# Side-chain requirements of a nanobody against an ATRX-like protein

A surface that sets acidic loops beside an exposed strand edge poses a mixed chemical problem: a binder must repay the cost of stripping water from carboxylates while also fitting backbone and nonpolar groups. The site considered here lies on transcriptional regulator ATRX-like isoform X2 from Dendroctonus ponderosae, and the binder is a 122-residue nanobody. All structures and binding outcomes are computed from models of the complex, not measured.

Target sequence: MIGANNRFVHLLLKVLICKNCYHFNTSGEFKKDEDGSELYCRWCGQGGQVLCCSSCEFVFCKRCIKNNFGVKKFKEIRNSDDWSCFRCHPEQLSSLRASCAEFMEYYRTELAYKMIRLFL

Starting nanobody: QVQLQESGGGLVQAGGSLRLSCAASGNLRGVKAMGWYRQAPGKEREFVASIRRSGITHYADSVKGRFTISRDNAKNTVYLQMNSLKPEDTAVYYCAVRLREYWGGGNGYGYWGQGTQVTVSS

Predicted complex (target, then binder):
Amino acid sequence: MIGANNRFVHLLLKVLICKNCYHFNTSGEFKKDEDGSELYCRWCGQGGQVLCCSSCEFVFCKRCIKNNFGVKKFKEIRNSDDWSCFRCHPEQLSSLRASCAEFMEYYRTELAYKMIRLFL
Amino acid sequence: QVQLQESGGGLVQAGGSLRLSCAASGNLRGVKAMGWYRQAPGKEREFVASIRRSGITHYADSVKGRFTISRDNAKNTVYLQMNSLKPEDTAVYYCAVRLREYWGGGNGYGYWGQGTQVTVSS
């Protein structure tokens, strides 16, 4: 299940995202600079102020980090000497992934009830 | 502020070797990577090699297999070992620092050294 009620599942991060973020991530077009870093936030596909993963080519924008984890977490990441991102250390996403799974199970259940009612 | 001190340039015969060094000092908190660019007379500056804090390296296709970038984390110094040098490697070589926080869509240019001349005679 990939999306419901304009909420979609990020193909890599397995968290809930918007339609535009989903279209970016399904495009398969992830432009990189000369040293192999991606140019745009891997969460949302937008520019703006980004932070680089210390372990891989991904970058993540300030807005996505603050909106999903809060300002305190963003400051912790920015102030650390090294940061391994949500791909490299996906345990950082466990709460968001759990919420995504709960939402998709609810939607799947609602769709099943709708189908049953149509045949009754 | 980051200060970069380059060394190791010079004149060398084709087929020879040369080792460049770049020592970084100042506030290094936001540094993602260090690397080298070069600019030959009449040409645009081009990427040569980079190394991240983690040790991940990238090379331009023109230097793969001949150049090796390495890092001494204790000294905040990056080295470029250039082997099997060719006349087309003649250029001013610039050390550069890439920042890990920057405006997306561009590159994280950061700070640049003064450049060191490498001349490869045939």
């Amino acid at each position: 299940m990939i999306g419901a009620n304009n909420r979609f599942v990020h193909l890599l991060l397995k968290v809930l995202i918007c339609k535009n973020c989903y279209h970016f991530n399904t495009s398969g077009e992830f432009k990189k600079d000369e040293d192999g870093s991606e140019l745009y936030c891997r969460w949302c596909g937008q520019g703006g102020q980004v932070l680089c993963c210390s372990s891989c080519e991904f970058v993540f924008c300030k807005r996505c980090i603050k909106n999903n984890f809060g300002v305190k977490k963003f400051k912790e990441i920015r102030n650390s000497d090294d940061w391994s991102c949500f791909r490299c250390h996906p345990e950082q996403l466990s709460s968001l992934r759990a919420s995504c799974a709960e939402f998709m199970e609810y939607y799947r259940t609602e769709l099943a009830y709708k189908m049953i009612r149509l045949f009754l | 502020q980051v200060q970069l001190q380059e060394s190791g340039g010079g004149l060398v015969q084709a087929g020879g070797s040369l080792r460049l060094s770049c020592a970084a000092s100042g506030n290094l908190r936001g540094v993602k990577a260090m690397g080298w660019y070069r600019q030959a007379p009449g040409k645009e500056r081009e990427f040569v090699a980079s190394i991240r804090r983690s040790g991940i390296t990238h090379y331009a296709d023109s230097v793969k297999g001949r150049f090796t970038i390495s890092r001494d984390n204790a000294k905040n110094t990056v080295y470029l070992q250039m082997n099997s040098l060719k006349p087309e490697d003649t250029a001013v070589y610039y050390c550069a620092v890439r920042l890990r926080e920057y405006w997306g869509g561009g590159n994280g240019y950061g700070y640049w050294g003064q450049g060191t001349q490498v001349t490869v005679s045939s």

Numbering is sequential along each chain and follows no antibody scheme. Substitutions are always in the binder, and each variant is compared with its parent, the best design up to that point.

In the starting model, CDR3 pairs its backbone with target Gly48, Val50 and Cys52. Framework and CDR residues surround the target's acidic loop, Asp33 to Leu39.

## The acidic loop and its surroundings

Introduced into the starting design, His58Asn produces no net change in predicted binding. Asparagine preserves this CDR2 position's hydrogen bond to the backbone of target Asp35 and its packing on that residue, giving up only the contact with target Gly36. The imidazole ring therefore appears dispensable, and the parent is retained.

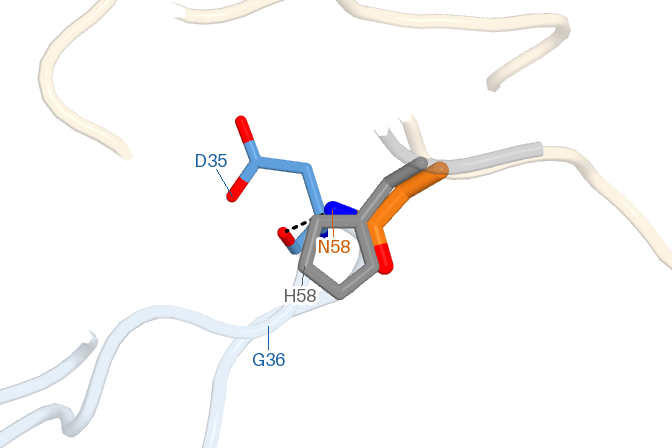
His58Asn beside target Asp35 and Gly36, with the old side chain gray, the new one orange and target residues blue. Dashes in these pictures mark polar contacts in a single prediction; the discussion ignores those that don't recur across predictions.

Against the same parent, Ser50Thr + Gly105Asp is predicted to leave binding essentially unchanged. In CDR2, threonine packs on target Asp35, which serine only grazes. In CDR3, position 105 loses its backbone hydrogen bond with target Leu39, and the aspartate finds no lasting partner. A gain and a loss may cancel, but the pair cannot resolve this, and neither substitution is kept.

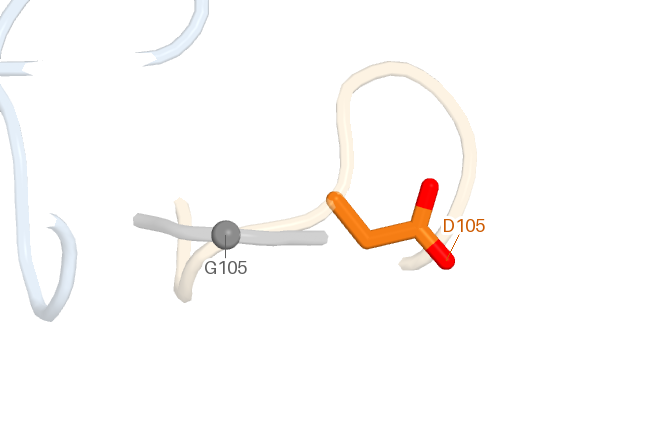
Gly105Asp, with the old binder superposed on the new pose and no target residue near enough to draw.

Lys32Leu renders the binder more potent in the prediction and gives a new parent. This CDR1 position surrenders a hydrogen bond to target Ser37 but still packs on target Cys52. Elsewhere, binder Tyr102 gains a hydrogen bond to the backbone of target Glu38, while binder Tyr37 loses one to target Glu34. Leucine plausibly covers the cysteine without the cost of partly burying a charge.

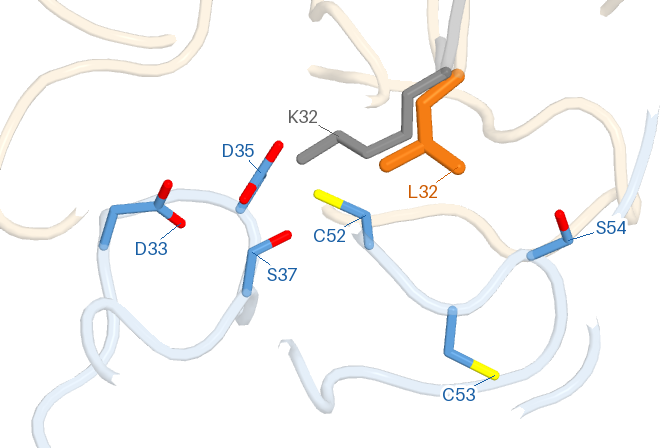
Lys32Leu among target Asp33, Asp35, Ser37, Cys52, Cys53 and Ser54.

## CDR2 and the target's carboxylates

Introduced into the Leu32 parent, Arg53Asn produces no appreciable shift in computed binding and is set aside. The salt bridge to target Asp82 disappears, with no steady contact replacing it, and binder Arg52 loses hydrogen bonds to the backbone of target Cys53 and Cys56. The ion pair may be worth little because water competes for both charges.

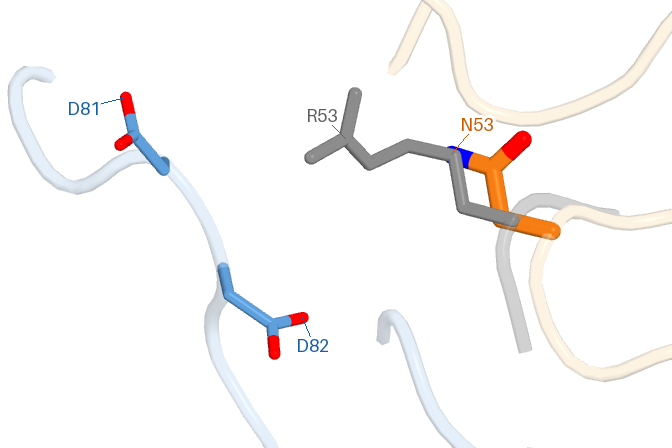
Arg53Asn near target Asp81 and Asp82.

Against that parent, Ser50Lys is predicted to make a better binder, and it is carried forward. Where serine hardly reaches target Asp35, lysine packs against it, hydrogen-bonds to its backbone and forms a salt bridge with its carboxylate. It also pairs with target Glu57 and hydrogen-bonds to target Ser37, which binder Arg52 releases. Length and positive charge together probably explain the gain, since the earlier variant carrying the short, neutral threonine shows none.

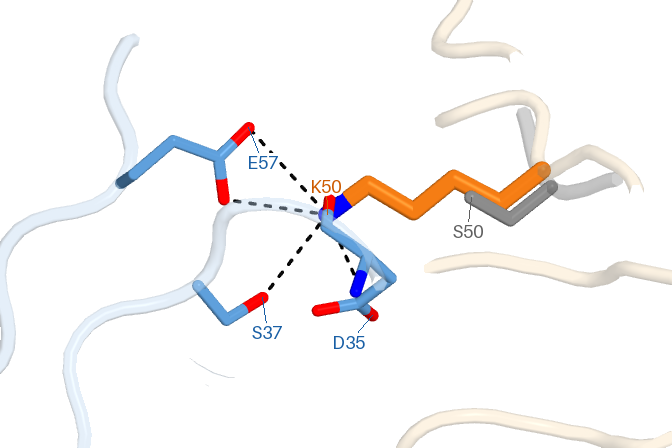
Ser50Lys with target Asp35, Ser37 and Glu57.

## CDR3 between the acidic loop and the strand

Arg98Lys + Gly104Ser renders the binder more potent by prediction, and both substitutions enter the parent. Lys98 keeps the arginine's salt bridge to target Asp35 and hydrogen bond to target Ser37, but drops the bridge to target Asp33. Ser104 retains the backbone pairing with target Gly48, adds a further hydrogen bond to that backbone and packs on target Val50. Serine may secure the end of the paired segment, although neither substitution is tested alone.

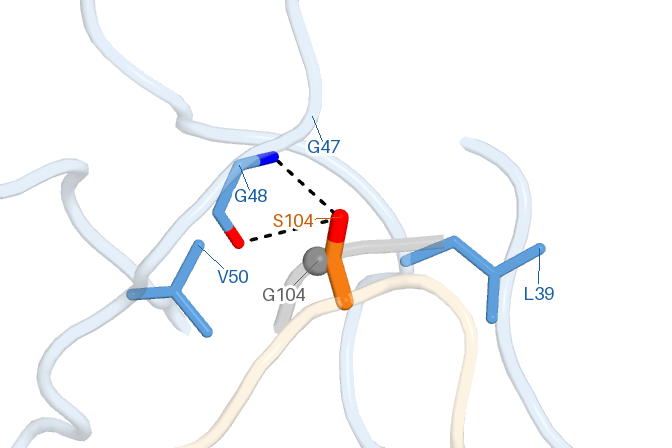
Gly104Ser beside target Leu39, Gly47, Gly48 and Val50.

## The loop from target Cys53 to Glu57

Introduced into the updated parent, Arg52Leu produces neither a gain nor a loss in modelled binding and is not adopted. Arginine hydrogen-bonds to the backbone of target Cys53, Ser54 and Cys56 and pairs with target Glu57, whereas leucine merely brushes target Ser54. Binder Lys50 also loses its bridge to target Glu57. This polar network may barely repay its desolvation cost.

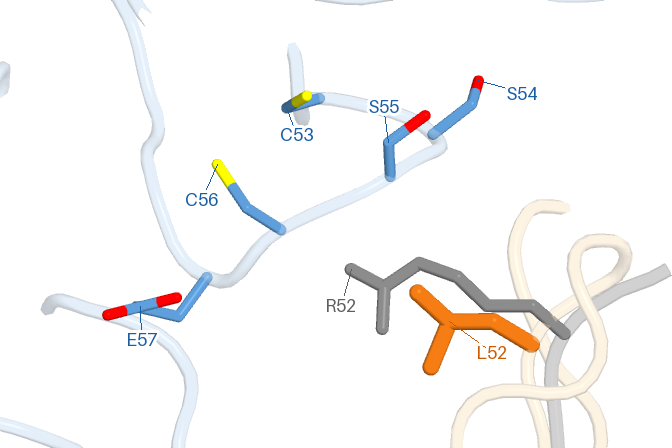
Arg52Leu against the target segment from Cys53 to Glu57.

Compared with the parent, Arg52Tyr is likewise predicted to bind about equally, so arginine stays. The ring trades the polar network for packing on target Ser54, which binder Leu32 now touches too. The bridge from binder Lys50 to target Glu57 again lapses, suggesting that this lysine's value lies mainly around target Asp35 and Ser37.

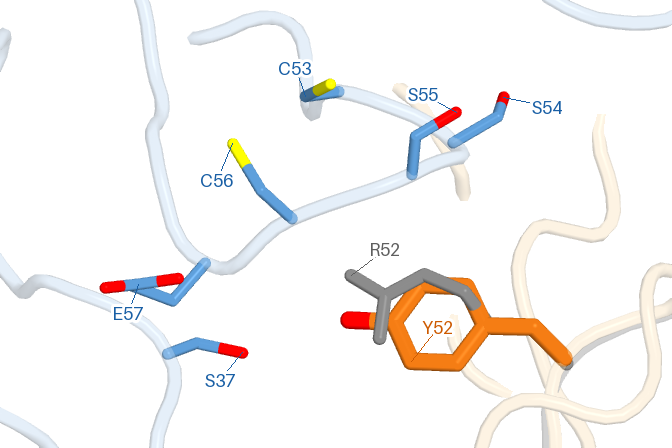
Arg52Tyr with target Ser37 and the segment from Cys53 to Glu57.

## The strand edge and the surface around target Arg78

Leu32Phe + Arg100Tyr renders the binder neither more nor less potent in the model, and the parent stands. Phe32 extends its packing from target Cys52 to Cys53 and Ser54. Tyr100 keeps backbone pairing with target Cys52 and a hydrogen bond to the backbone of target Ile77. It exchanges arginine's bonds to the backbone of target Arg78 and Ser80 for packing on target Leu51, Cys52, Arg78, Asp81 and Trp83. CDR2 meanwhile loses its salt bridges to target Glu57 and Asp82, possibly offsetting the broader packing.

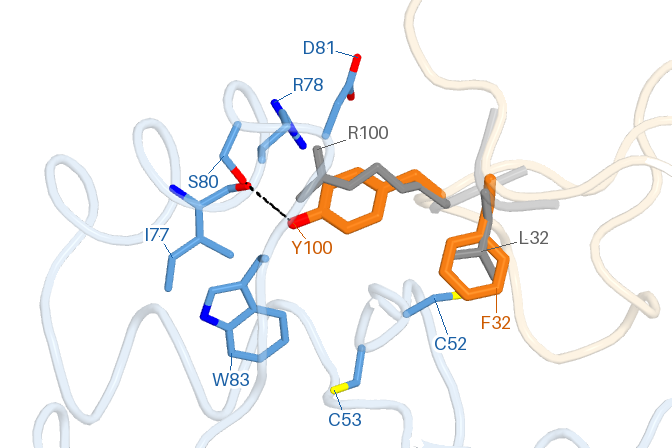
Leu32Phe + Arg100Tyr among target Cys52, Cys53, Ile77, Arg78, Ser80, Asp81 and Trp83.

Introduced into the parent, Glu101Gln produces no net change in expected affinity and is not retained. Glutamine still lies on target Leu51, loses contact with target Gln49, and packs on target Arg78 in place of forming a salt bridge. The negative charge thus seems optional.

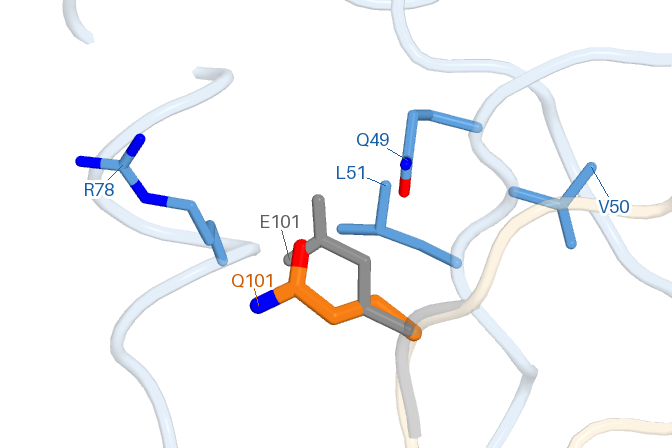
Glu101Gln beside target Gln49, Val50, Leu51 and Arg78.

## CDR3 contacts on either side of the site

Against the parent, Tyr109Gly is predicted to leave a far poorer binder and is discarded. Tyrosine both packs on and hydrogen-bonds to target Asp35, while glycine makes no stable contact. The ring probably shelters the aspartate where binder Lys50 and Lys98 converge, and glycine may also loosen CDR3. A new hydrogen bond from binder Ser104 to the backbone of target Leu39 does not compensate.

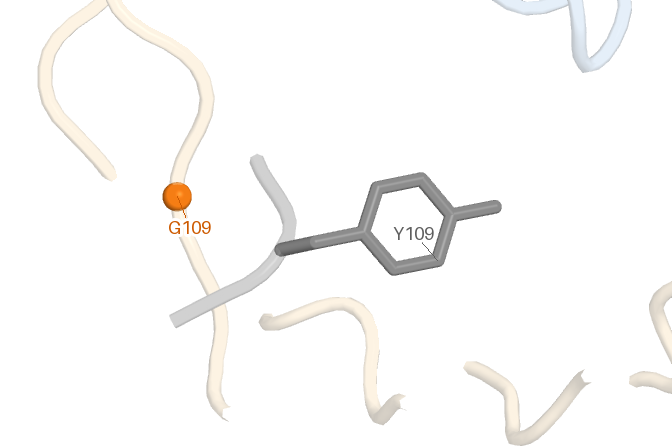
Tyr109Gly, with the old binder overlaid on the new pose and no target residue close enough to show.

Arg53Lys + Arg100Met renders the binder no more and no less potent by computation, leaving the parent in place. Position 53 shifts its salt bridge from target Asp82 to Asp81. Met100 replaces arginine's side-chain hydrogen bonds with packing on target Ile77 and Trp83. Backbone pairing with target Cys52 persists, as it does with tyrosine, and may be what matters most here.

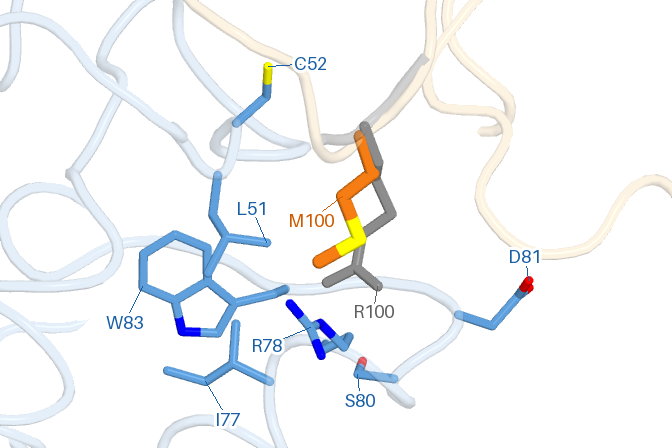
Arg100Met amid target Leu51, Cys52, Ile77, Arg78, Ser80, Asp81 and Trp83.

## The strand face and adjoining loops

Introduced into the parent, Lys50Ser + Tyr102Val produces a large loss in predicted binding and is rejected. Reverting to serine removes lysine's bonds to target Asp35, Ser37 and Glu57. Valine maintains backbone pairing with target Val50 but lacks the ring's packing on target Val50 and Cys52. Binder Lys98 regains a salt bridge to target Asp33, without rescue. The earlier gain from Lys50 implicates the reversion, but this pair cannot apportion the loss.

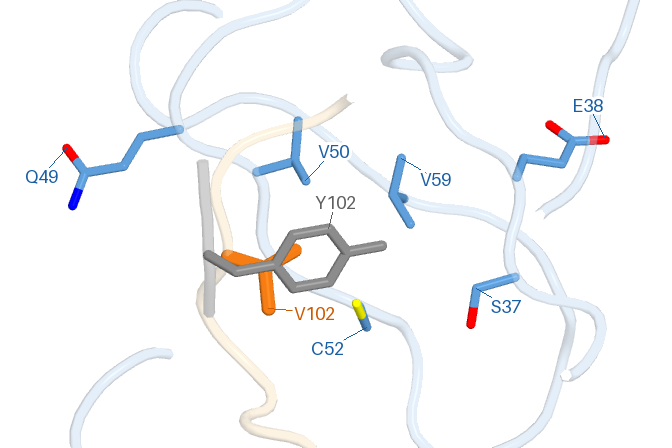
Tyr102Val with target Ser37, Glu38, Gln49, Val50, Cys52 and Val59.

Against the parent, Tyr102Ser alone is predicted to give a poorer binder and is also dropped. Backbone pairing with target Val50 again survives, while packing on target Val50 and Cys52 vanishes. With Lys50 still present, this result suggests that covering the strand's nonpolar face contributes in its own right.

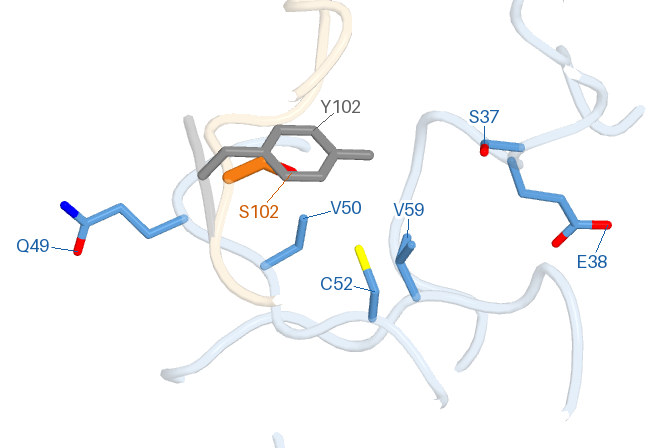
Tyr102Ser with target Ser37, Glu38, Gln49, Val50, Cys52 and Val59.

Arg52Pro + Asn107Thr renders the binder about as potent as its parent in the prediction and is not carried forward. Proline gives up arginine's whole network with the target loop, and binder Ile56 loses its packing on target Ser55. Position 107 only skims target Asp33 with either side chain. Neither position appears to bear much of the interface.

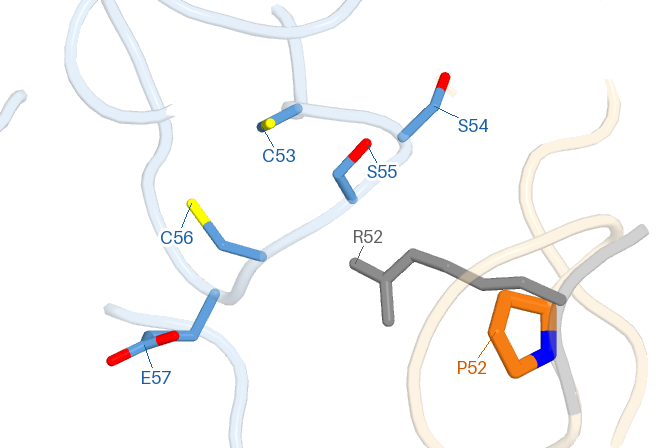
Arg52Pro opposite the target segment from Cys53 to Glu57.

Introduced into the parent, Arg52Trp + Arg100Tyr produces no net change in modelled binding, so neither is adopted. Trp52 rests on target Ser54 in place of the polar network. Tyr100 packs on target Cys52, Arg78, Asp81 and Trp83 while keeping its backbone pairing. The salt bridges to target Glu57 and Asp82 lapse, and added aromatic surface again brings no evident net benefit.

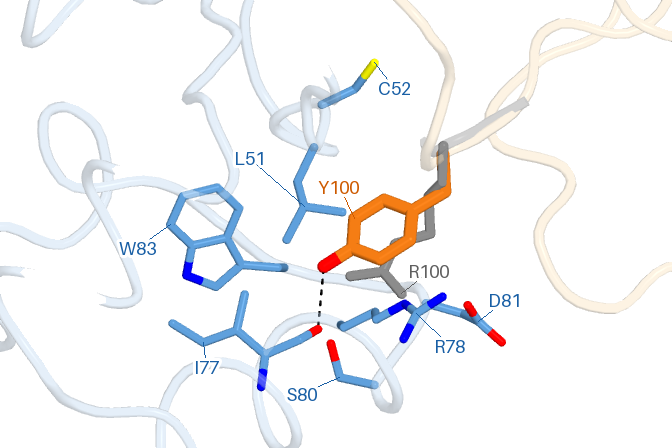
Arg100Tyr among target Leu51, Cys52, Ile77, Arg78, Ser80, Asp81 and Trp83.

## The resulting interface

The best design overall carries Lys32Leu + Ser50Lys + Arg98Lys + Gly104Ser. It is predicted to bind far better than the starting nanobody, and its interface is modelled with confidence.

Final sequence: QVQLQESGGGLVQAGGSLRLSCAASGNLRGVLAMGWYRQAPGKEREFVAKIRRSGITHYADSVKGRFTISRDNAKNTVYLQMNSLKPEDTAVYYCAVKLREYWSGGNGYGYWGQGTQVTVSS

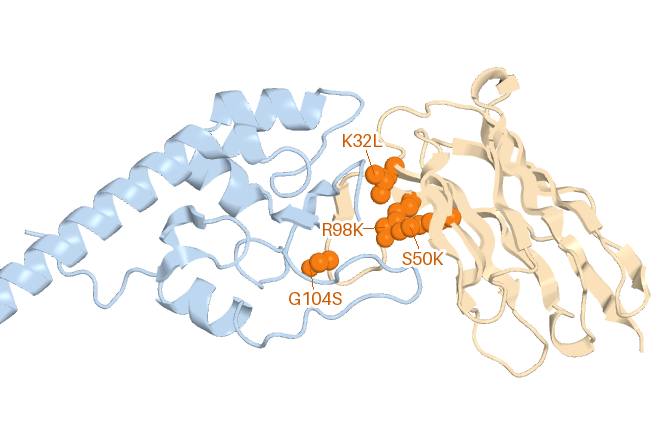
The final complex, with the target pale blue, the binder pale orange and side chains that differ from the start as orange spheres.

The predictions favor a binder that encloses target Asp35, with a long cationic side chain at binder position 50 and a tyrosine at 109. Along the target strand, they favor CDR3 backbone pairing, with Tyr102 covering target Val50 and Cys52 and a nonpolar residue at binder position 32, preferably leucine on this evidence. Binder Lys98 and Ser104 are supported only as a pair.

Binder positions 52, 53, 58, 100 and 101 accept the alternatives tried, and neither their salt bridges nor extra aromatic bulk at 52 or 100 brings a clear predicted advantage. The changes to avoid are replacing Tyr102 or Tyr109 with small residues and giving up the lysine at position 50.